# Tuning a minibinder against CutA1

The target was CutA1, a divalent ion tolerance protein from Bacillota, although the sequence used may cover only one domain of it.

Target sequence: MAELVWVYVTCADEDEARRLARELVEERLAACANVIPGLFSTYWWEGKREEAREAALILKSTAARVEKLMAEIRARHSYSTPAILVLPVLAANPEFARWVKETVGDEA

Starting binder, a helical miniprotein of 79 residues: QSFLSRREQRRREAYERLRRGLQKLIEVVERQREPSRSQKKRMKDKLKQLARNVKEAGLEDDAELIRLIRRAARLLEEL

Folding the sequences together gives this model.
């Protein structure tokens, strides 16, 4: 199941996350997406701890598509350096895994 | 012949990609109410990156792209 990936992106707000979700699924770079509004973020910046209100975007795709997916997220994102994390899916139910692979194709 | 056609197509595609990128950045900035300092900085740096991409594509004299860059810059200053 190393073929499936779970991609986590933080976005400036819910509307950005929704826009990216729609675009990336429509283009079949991801099979599906989840948008979670109301993200509380905390981090260090220039030696000081900051807080921000953001939104989370979760994308399900494949290892074959992930490089293009990441490049398109970077290109369309409002931040110069967005957080984009790719996690391999250790296991998934076979019907879902098959559906993801079929939906995004084998454009490797 | 096909190289000139491909070059013209690449230039048109670069224009549309940059125009859309600038417009989408403006939309995000317009919605911000209380961004953190780092959010504001990352959006400003995104504008700088888009402006560099405009120059690298040979489009730095395009009136619409200049207008969008200036609008984004004004919005970020006011933010």
């Amino acid at each position: 199941m190393a073929e499936l990936v779970w991609v986590y992106v933080t976005c400036a707000d819910e509307d950005e996350a929704r826009r990216l979700a729609r675009e990336l699924v429509e283009e079949r770079l991801a099979a599906c997406a989840n948008v979670i509004p109301g993200l509380f973020s905390t981090y260090w910046w220039e030696g000081k701890r900051e807080e921000a209100r953001e939104a989370a975007l979760i994308l399900k795709s494949t290892a074959a598509r992930v490089e293009k997916l990441m490049a398109e997220i970077r290109a369309r994102h409002s931040y110069s350096t967005p957080a984009i994390l790719v996690l391999p899916v250790l296991a998934a139910n076979p019907e879902f895994a098959r559906w993801v692979k079929e939906t995004v194709g084998d454009e490797a | 012949q096909s190289f000139l056609s491909r070059r013209e197509q690449r230039r048109r595609e670069a224009y549309e990609r940059l125009r859309r990128g600038l417009q989408k950045l403006i939309e995000v900035v317009e919605r911000q109410r209380e961004p953190s300092r780092s959010q504001k900085k990352r959006m400003k740096d995104k504008l700088k990156q888009l402006a560099r991409n405009v120059k690298e594509a040979g489009l730095e004299d395009d009136a619409e792209l200049i207008r969008l860059i200036r609008r984004a810059a004004r919005l970020l200053e006011e933010l």

The site on the target combined a charged patch (D13, D15, E16 and R19), strands bearing Y43, W45, E50 and A52, and a helix end running into a loop (R74 to T81). The binder's first helix lay against the charged patch and S78, while its second reached from the strands to the loop.

All structures and changes in binding described here were computed, and none was checked by experiment. Each trial mutated the incumbent, the best design up to that point, and was compared with it.

## Trial 1: R31Q/Q39I

R31Q/Q39I was predicted to bind far worse than the starting design and was dropped. In the binder's first helix, R31 had formed salt bridges with target D13 and D15. In its second, Q39 had packed against target A52 and Y79 and hydrogen-bonded to the tyrosine. Glutamine lacks arginine's charge and isoleucine has no polar group, so either mutation could have been costly. The variant could not be placed reliably on the target, leaving its contacts unknown.

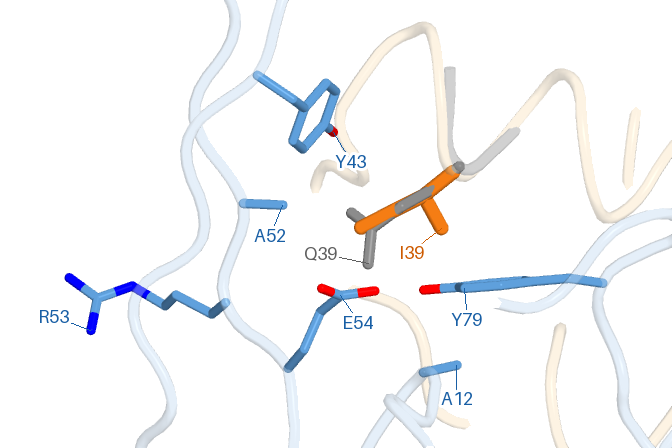
Q39I overlaid on the starting pose, with the old side chain gray, the new one orange and target residues, including Y43, A52 and Y79, blue. These views use one predicted model apiece and draw its polar contacts as dashes; only those that persist from model to model count as bonds in the text.

## Trial 2: K24N

Predicted binding was essentially unchanged by K24N, and the starting design stayed. Asparagine rested against target R19 from the first helix, as lysine had. Elsewhere, binder R20 came close to the similarly charged target R76, and binder Q32 lost its hydrogen bond to target D13. These shifts may have offset any benefit of removing a positive charge beside R19.

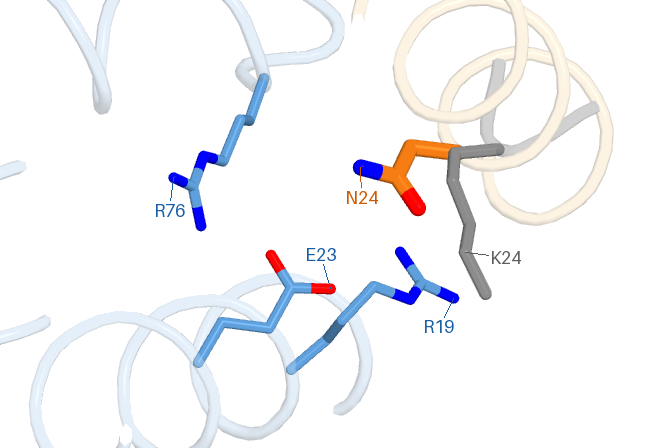
K24N with target R19, E23 and R76.

## Trial 3: G21N

G21N was predicted to bind better and became the incumbent. Glycine at this first-helix position had made no lasting contact, whereas asparagine hydrogen-bonded to the backbone of target A75. Carbonyls near the end of a helix often lack partners, and a side-chain amide can supply one. That new bond probably explained the gain.

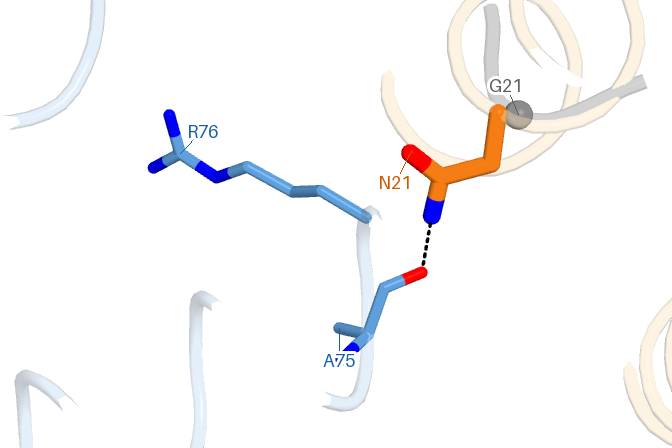
G21N with target A75 and R76.

## Trial 4: V28T/K41S

The pair V28T/K41S weakened predicted binding and was discarded. Binder V28, in the first helix, had packed against target E16 and S78, but threonine kept only S78. In the second helix, serine still touched target W45, though it offered the indole much less surface than lysine's long chain. Both mutations plausibly thinned the packing, and their effects could not be separated.

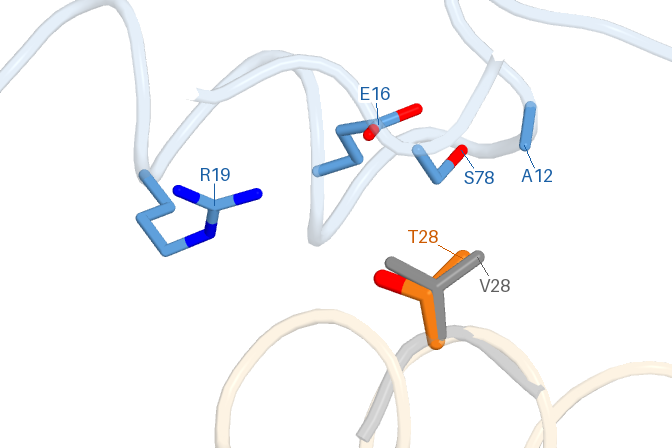
V28T with target A12, E16, R19 and S78.

## Trial 5: E16V/K24N

With E16V/K24N, the design was predicted to bind better, and both mutations joined N21 in the incumbent. Binder position 16, in the first helix, had no persistent target contact as either glutamate or valine. In the G21N design, binder K24 had held its positive charge close to target R19, and asparagine preserved the packing without that repulsion. Yet K24N had made no difference on the starting design, and E16V was never tried alone. The gain could therefore have come from either mutation or from their combination with N21.

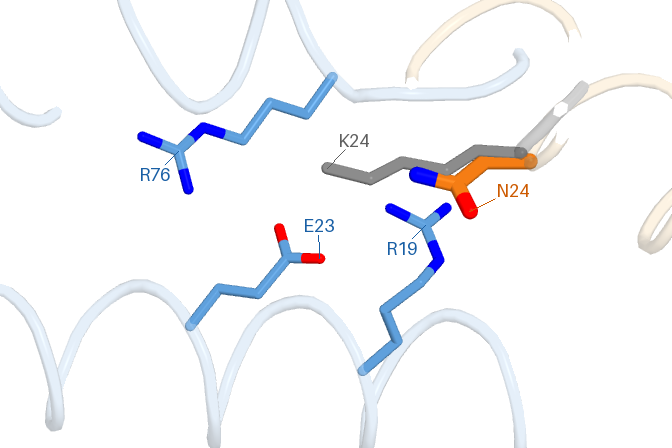
K24N with neighboring target residues R19, E23 and R76.

## Trial 6: Y15F

Y15F left predicted binding about where it was and was not kept. Neither ring engaged the target from this spot in the binder's first helix, so the lost hydroxyl had no partner across the interface.

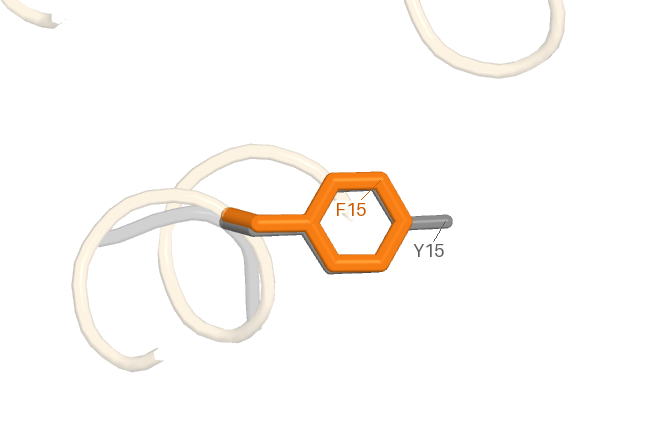
Y15F, with no target residue near enough to show.

## Trial 7: R10E/R33E

The double charge reversal R10E/R33E was predicted to bind much like the incumbent, which stayed. Binder position 10 lay in the first helix and position 33 in the following loop. Neither held a contact with the target before or after, which probably explained why so large a shift in charge mattered so little.

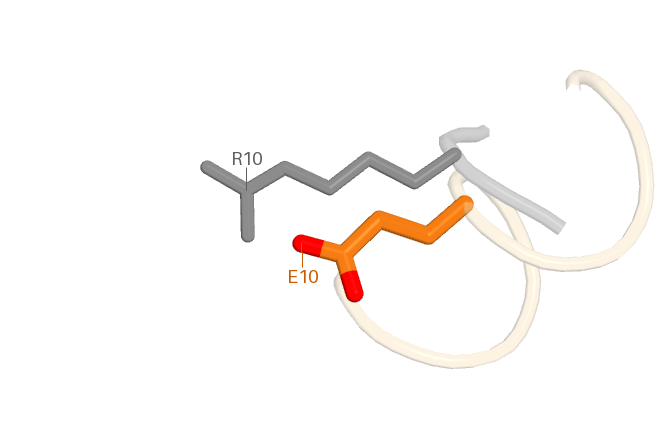
R10E, with no target residue in drawing range.

## Trial 8: R33E

On its own, R33E again brought no real change in predicted binding and was set aside. The binder's loop glutamate grazed target R53, where arginine had made no regular contact. The charges were complementary, but so marginal an encounter apparently added little.

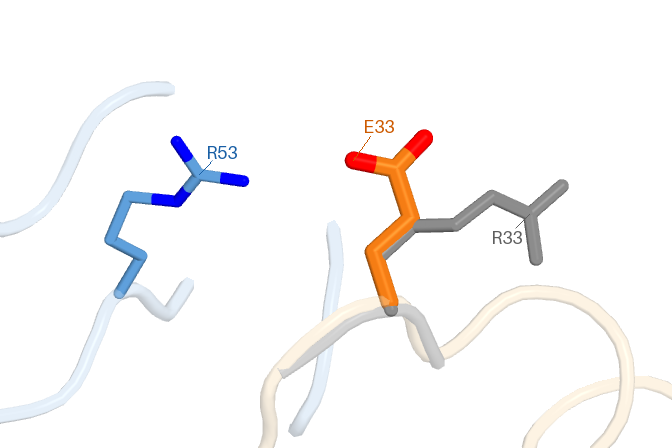
R33E with target R53.

## Trial 9: R42W

R42W was predicted to bind far worse and was rejected. From the second helix, binder R42 had packed on target Y79 and formed a backbone-to-backbone hydrogen bond with target S80. The variant yielded no trustworthy model of the complex. Tryptophan could in principle make the same backbone bond, so a likely explanation was that its rigid, bulky ring did not fit where the two chains came so close.

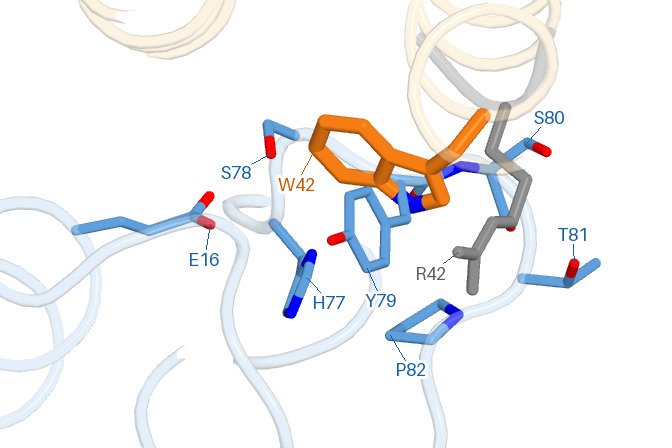
R42W superimposed on the incumbent's pose, beside target H77 to P82 and E16.

## Trial 10: V54A

The V54A variant was predicted to bind about as well as the incumbent and was not adopted. This position in the binder's second helix was clear of the target with either side chain, so trimming it removed no interface packing.

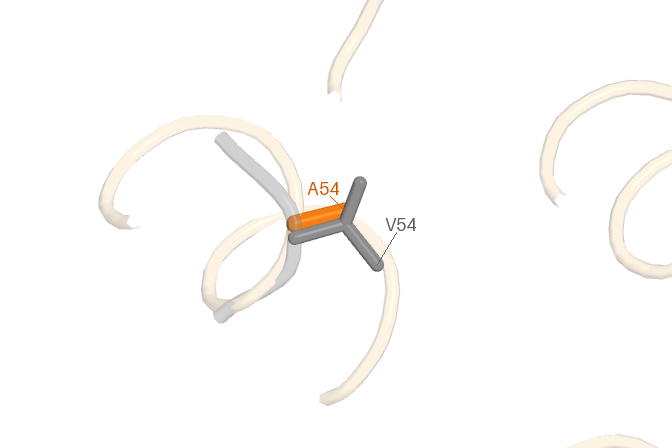
V54A, with no target residue close by.

## Trial 11: E77K

E77K had no appreciable effect on predicted binding, and the incumbent stood. Neither glutamate nor lysine engaged the target from the binder's third helix. Binder R42 picked up a further hydrogen bond involving the backbone at target S80, without evident benefit.

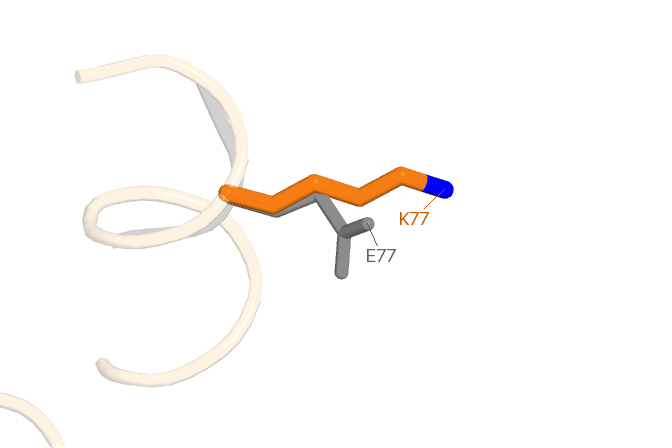
E77K, too far from the target for any of its residues to appear.

## Trial 12: L75A

Predicted binding held level with L75A, which was not carried forward. This third-helix position of the binder made no sustained target contact as leucine or alanine. Losing a leucine can destabilize a helical bundle, but the outcome said little about that.

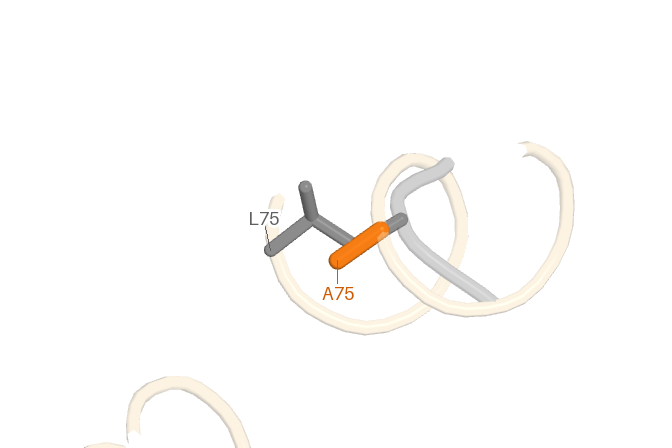
L75A, with no target residue within range.

## Trial 13: K44R/N53K

K44R/N53K was predicted to bind neither better nor worse, so the incumbent remained. Both positions lay in the binder's second helix, and neither engaged the target before or after. Binder Q49 gained packing on target S80 while binder Q39 lost its packing on target A52, changes that may have cancelled.

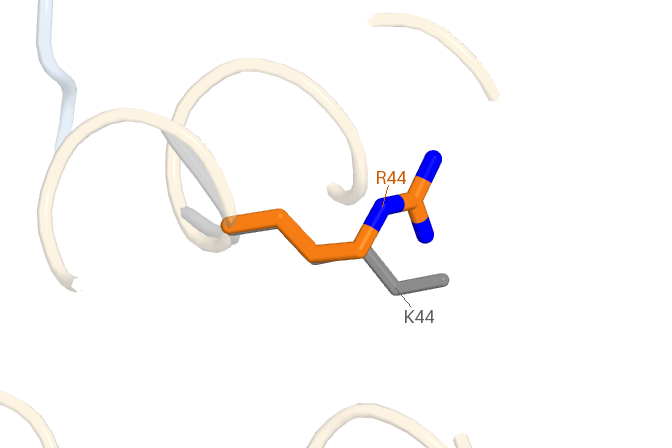
K44R, with no target residue near enough to draw.

## Trial 14: R31V/R42A

The model predicted worse binding for R31V/R42A, and the pair was dropped. Valine at binder position 31 only brushed target D13, giving up the salt bridges to D13 and D15 and the packing on D15. Alanine at binder position 42 retained both the Y79 packing and the backbone bond to S80. A new hydrogen bond from binder N24 to target R19 did not make up the difference. The contacts pointed to the loss of R31 as the main cost, although neither mutation was tested alone.

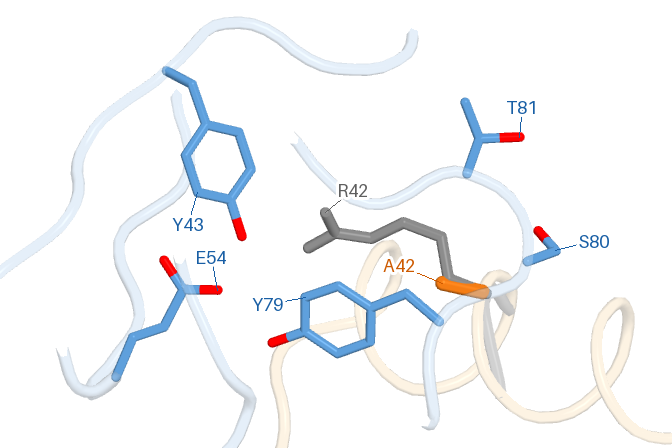
R42A with target Y43, E54, Y79, S80 and T81.

## Trial 15: N21Q

N21Q was predicted to bind comparably to the incumbent, and asparagine was retained. Though longer by a methylene, the binder's glutamine also hydrogen-bonded to the backbone of target A75. This suggested that the amide mattered more than its exact reach.

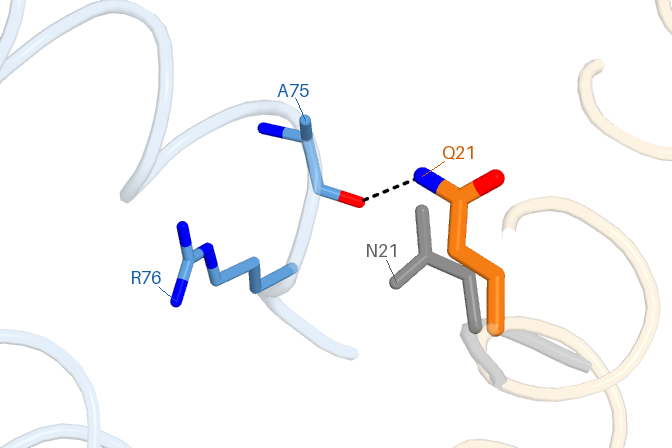
N21Q with target A75 and R76.

## Trial 16: R42D/K46T

Predicted binding fell sharply with R42D/K46T, which was discarded. Binder K46, in the second helix, had hydrogen-bonded to the backbone of target R74, A75 and H77 while lying along S78, Y79 and S80. Lysine suits such a helix end, where its charged tip can meet exposed carbonyls, and threonine is too short and uncharged to substitute. Aspartate at binder position 42 also replaced the arginine that had packed on Y79 with a short acidic group. No dependable bound arrangement emerged, and either mutation, or both, could have been responsible.

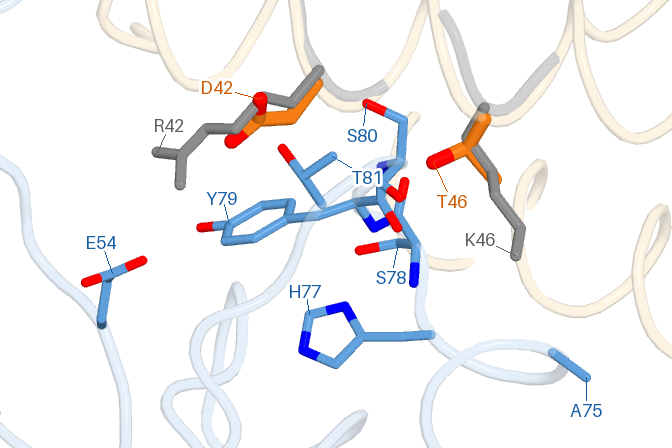
R42D/K46T overlaid on the incumbent's pose, with target E54, A75 and H77 to T81.

## Trial 17: S36I

S36I was predicted to bind worse and was not kept. In the loop just before the binder's second helix, serine had hydrogen-bonded to target Y43 and E50, whereas isoleucine merely packed against E50. Binder R42 gained a hydrogen bond to target Y43, and binder Q39 lost contact with target A52. Replacing a hydroxyl with hydrocarbon beside polar partners was the likely cost.

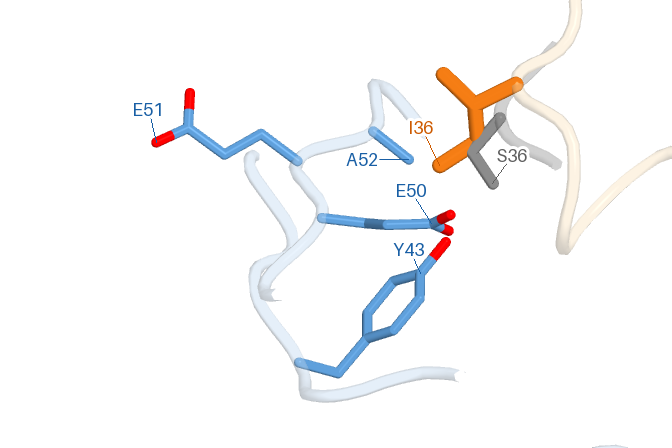
S36I with target Y43, E50, E51 and A52.

## The resulting design

The best design came from trial 5 and carried E16V/G21N/K24N. It was predicted to bind better than the start, with a confidently modelled interface.

Final sequence: QSFLSRREQRRREAYVRLRRNLQNLIEVVERQREPSRSQKKRMKDKLKQLARNVKEAGLEDDAELIRLIRRAARLLEEL

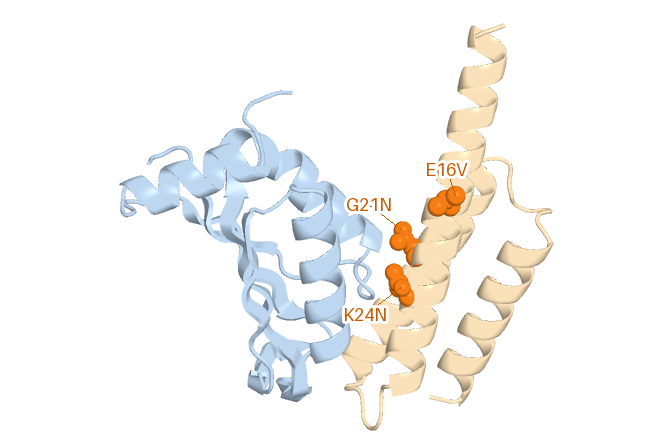
The final complex, with the target pale blue, the binder pale orange and the side chains that differ from the start as orange spheres.

## What this target wants from a binder

Along the binder's first helix, the predictions favored an amide at position 21, either asparagine or glutamine, to bond with the backbone of target A75. They also favored keeping R31 against target D13 and D15, and V28 against target E16 and S78, though these were changed only in pairs. Neutral N24 beside target R19 helped, if at all, only in the company of V16 and N21.

Across the loop and second helix, the modelled interface rested on binder S36 and S38 donating or accepting hydrogen bonds at target Y43 and E50, K41 lying on target W45, and Q39 meeting target Y79. Binder K46 capped the target's helix end. Of these, only S36 was changed alone, and S38 was never varied. Binder position 42 kept its contacts with target Y79 and S80 as arginine or alanine, but appeared to have no room for tryptophan.

The predictions thus argued against bulk at position 42, hydrophobic replacements for the polar contact residues, and shortening the long basic side chains that met the target. Mutations away from the interface, charge reversals included, generally left predicted binding unchanged.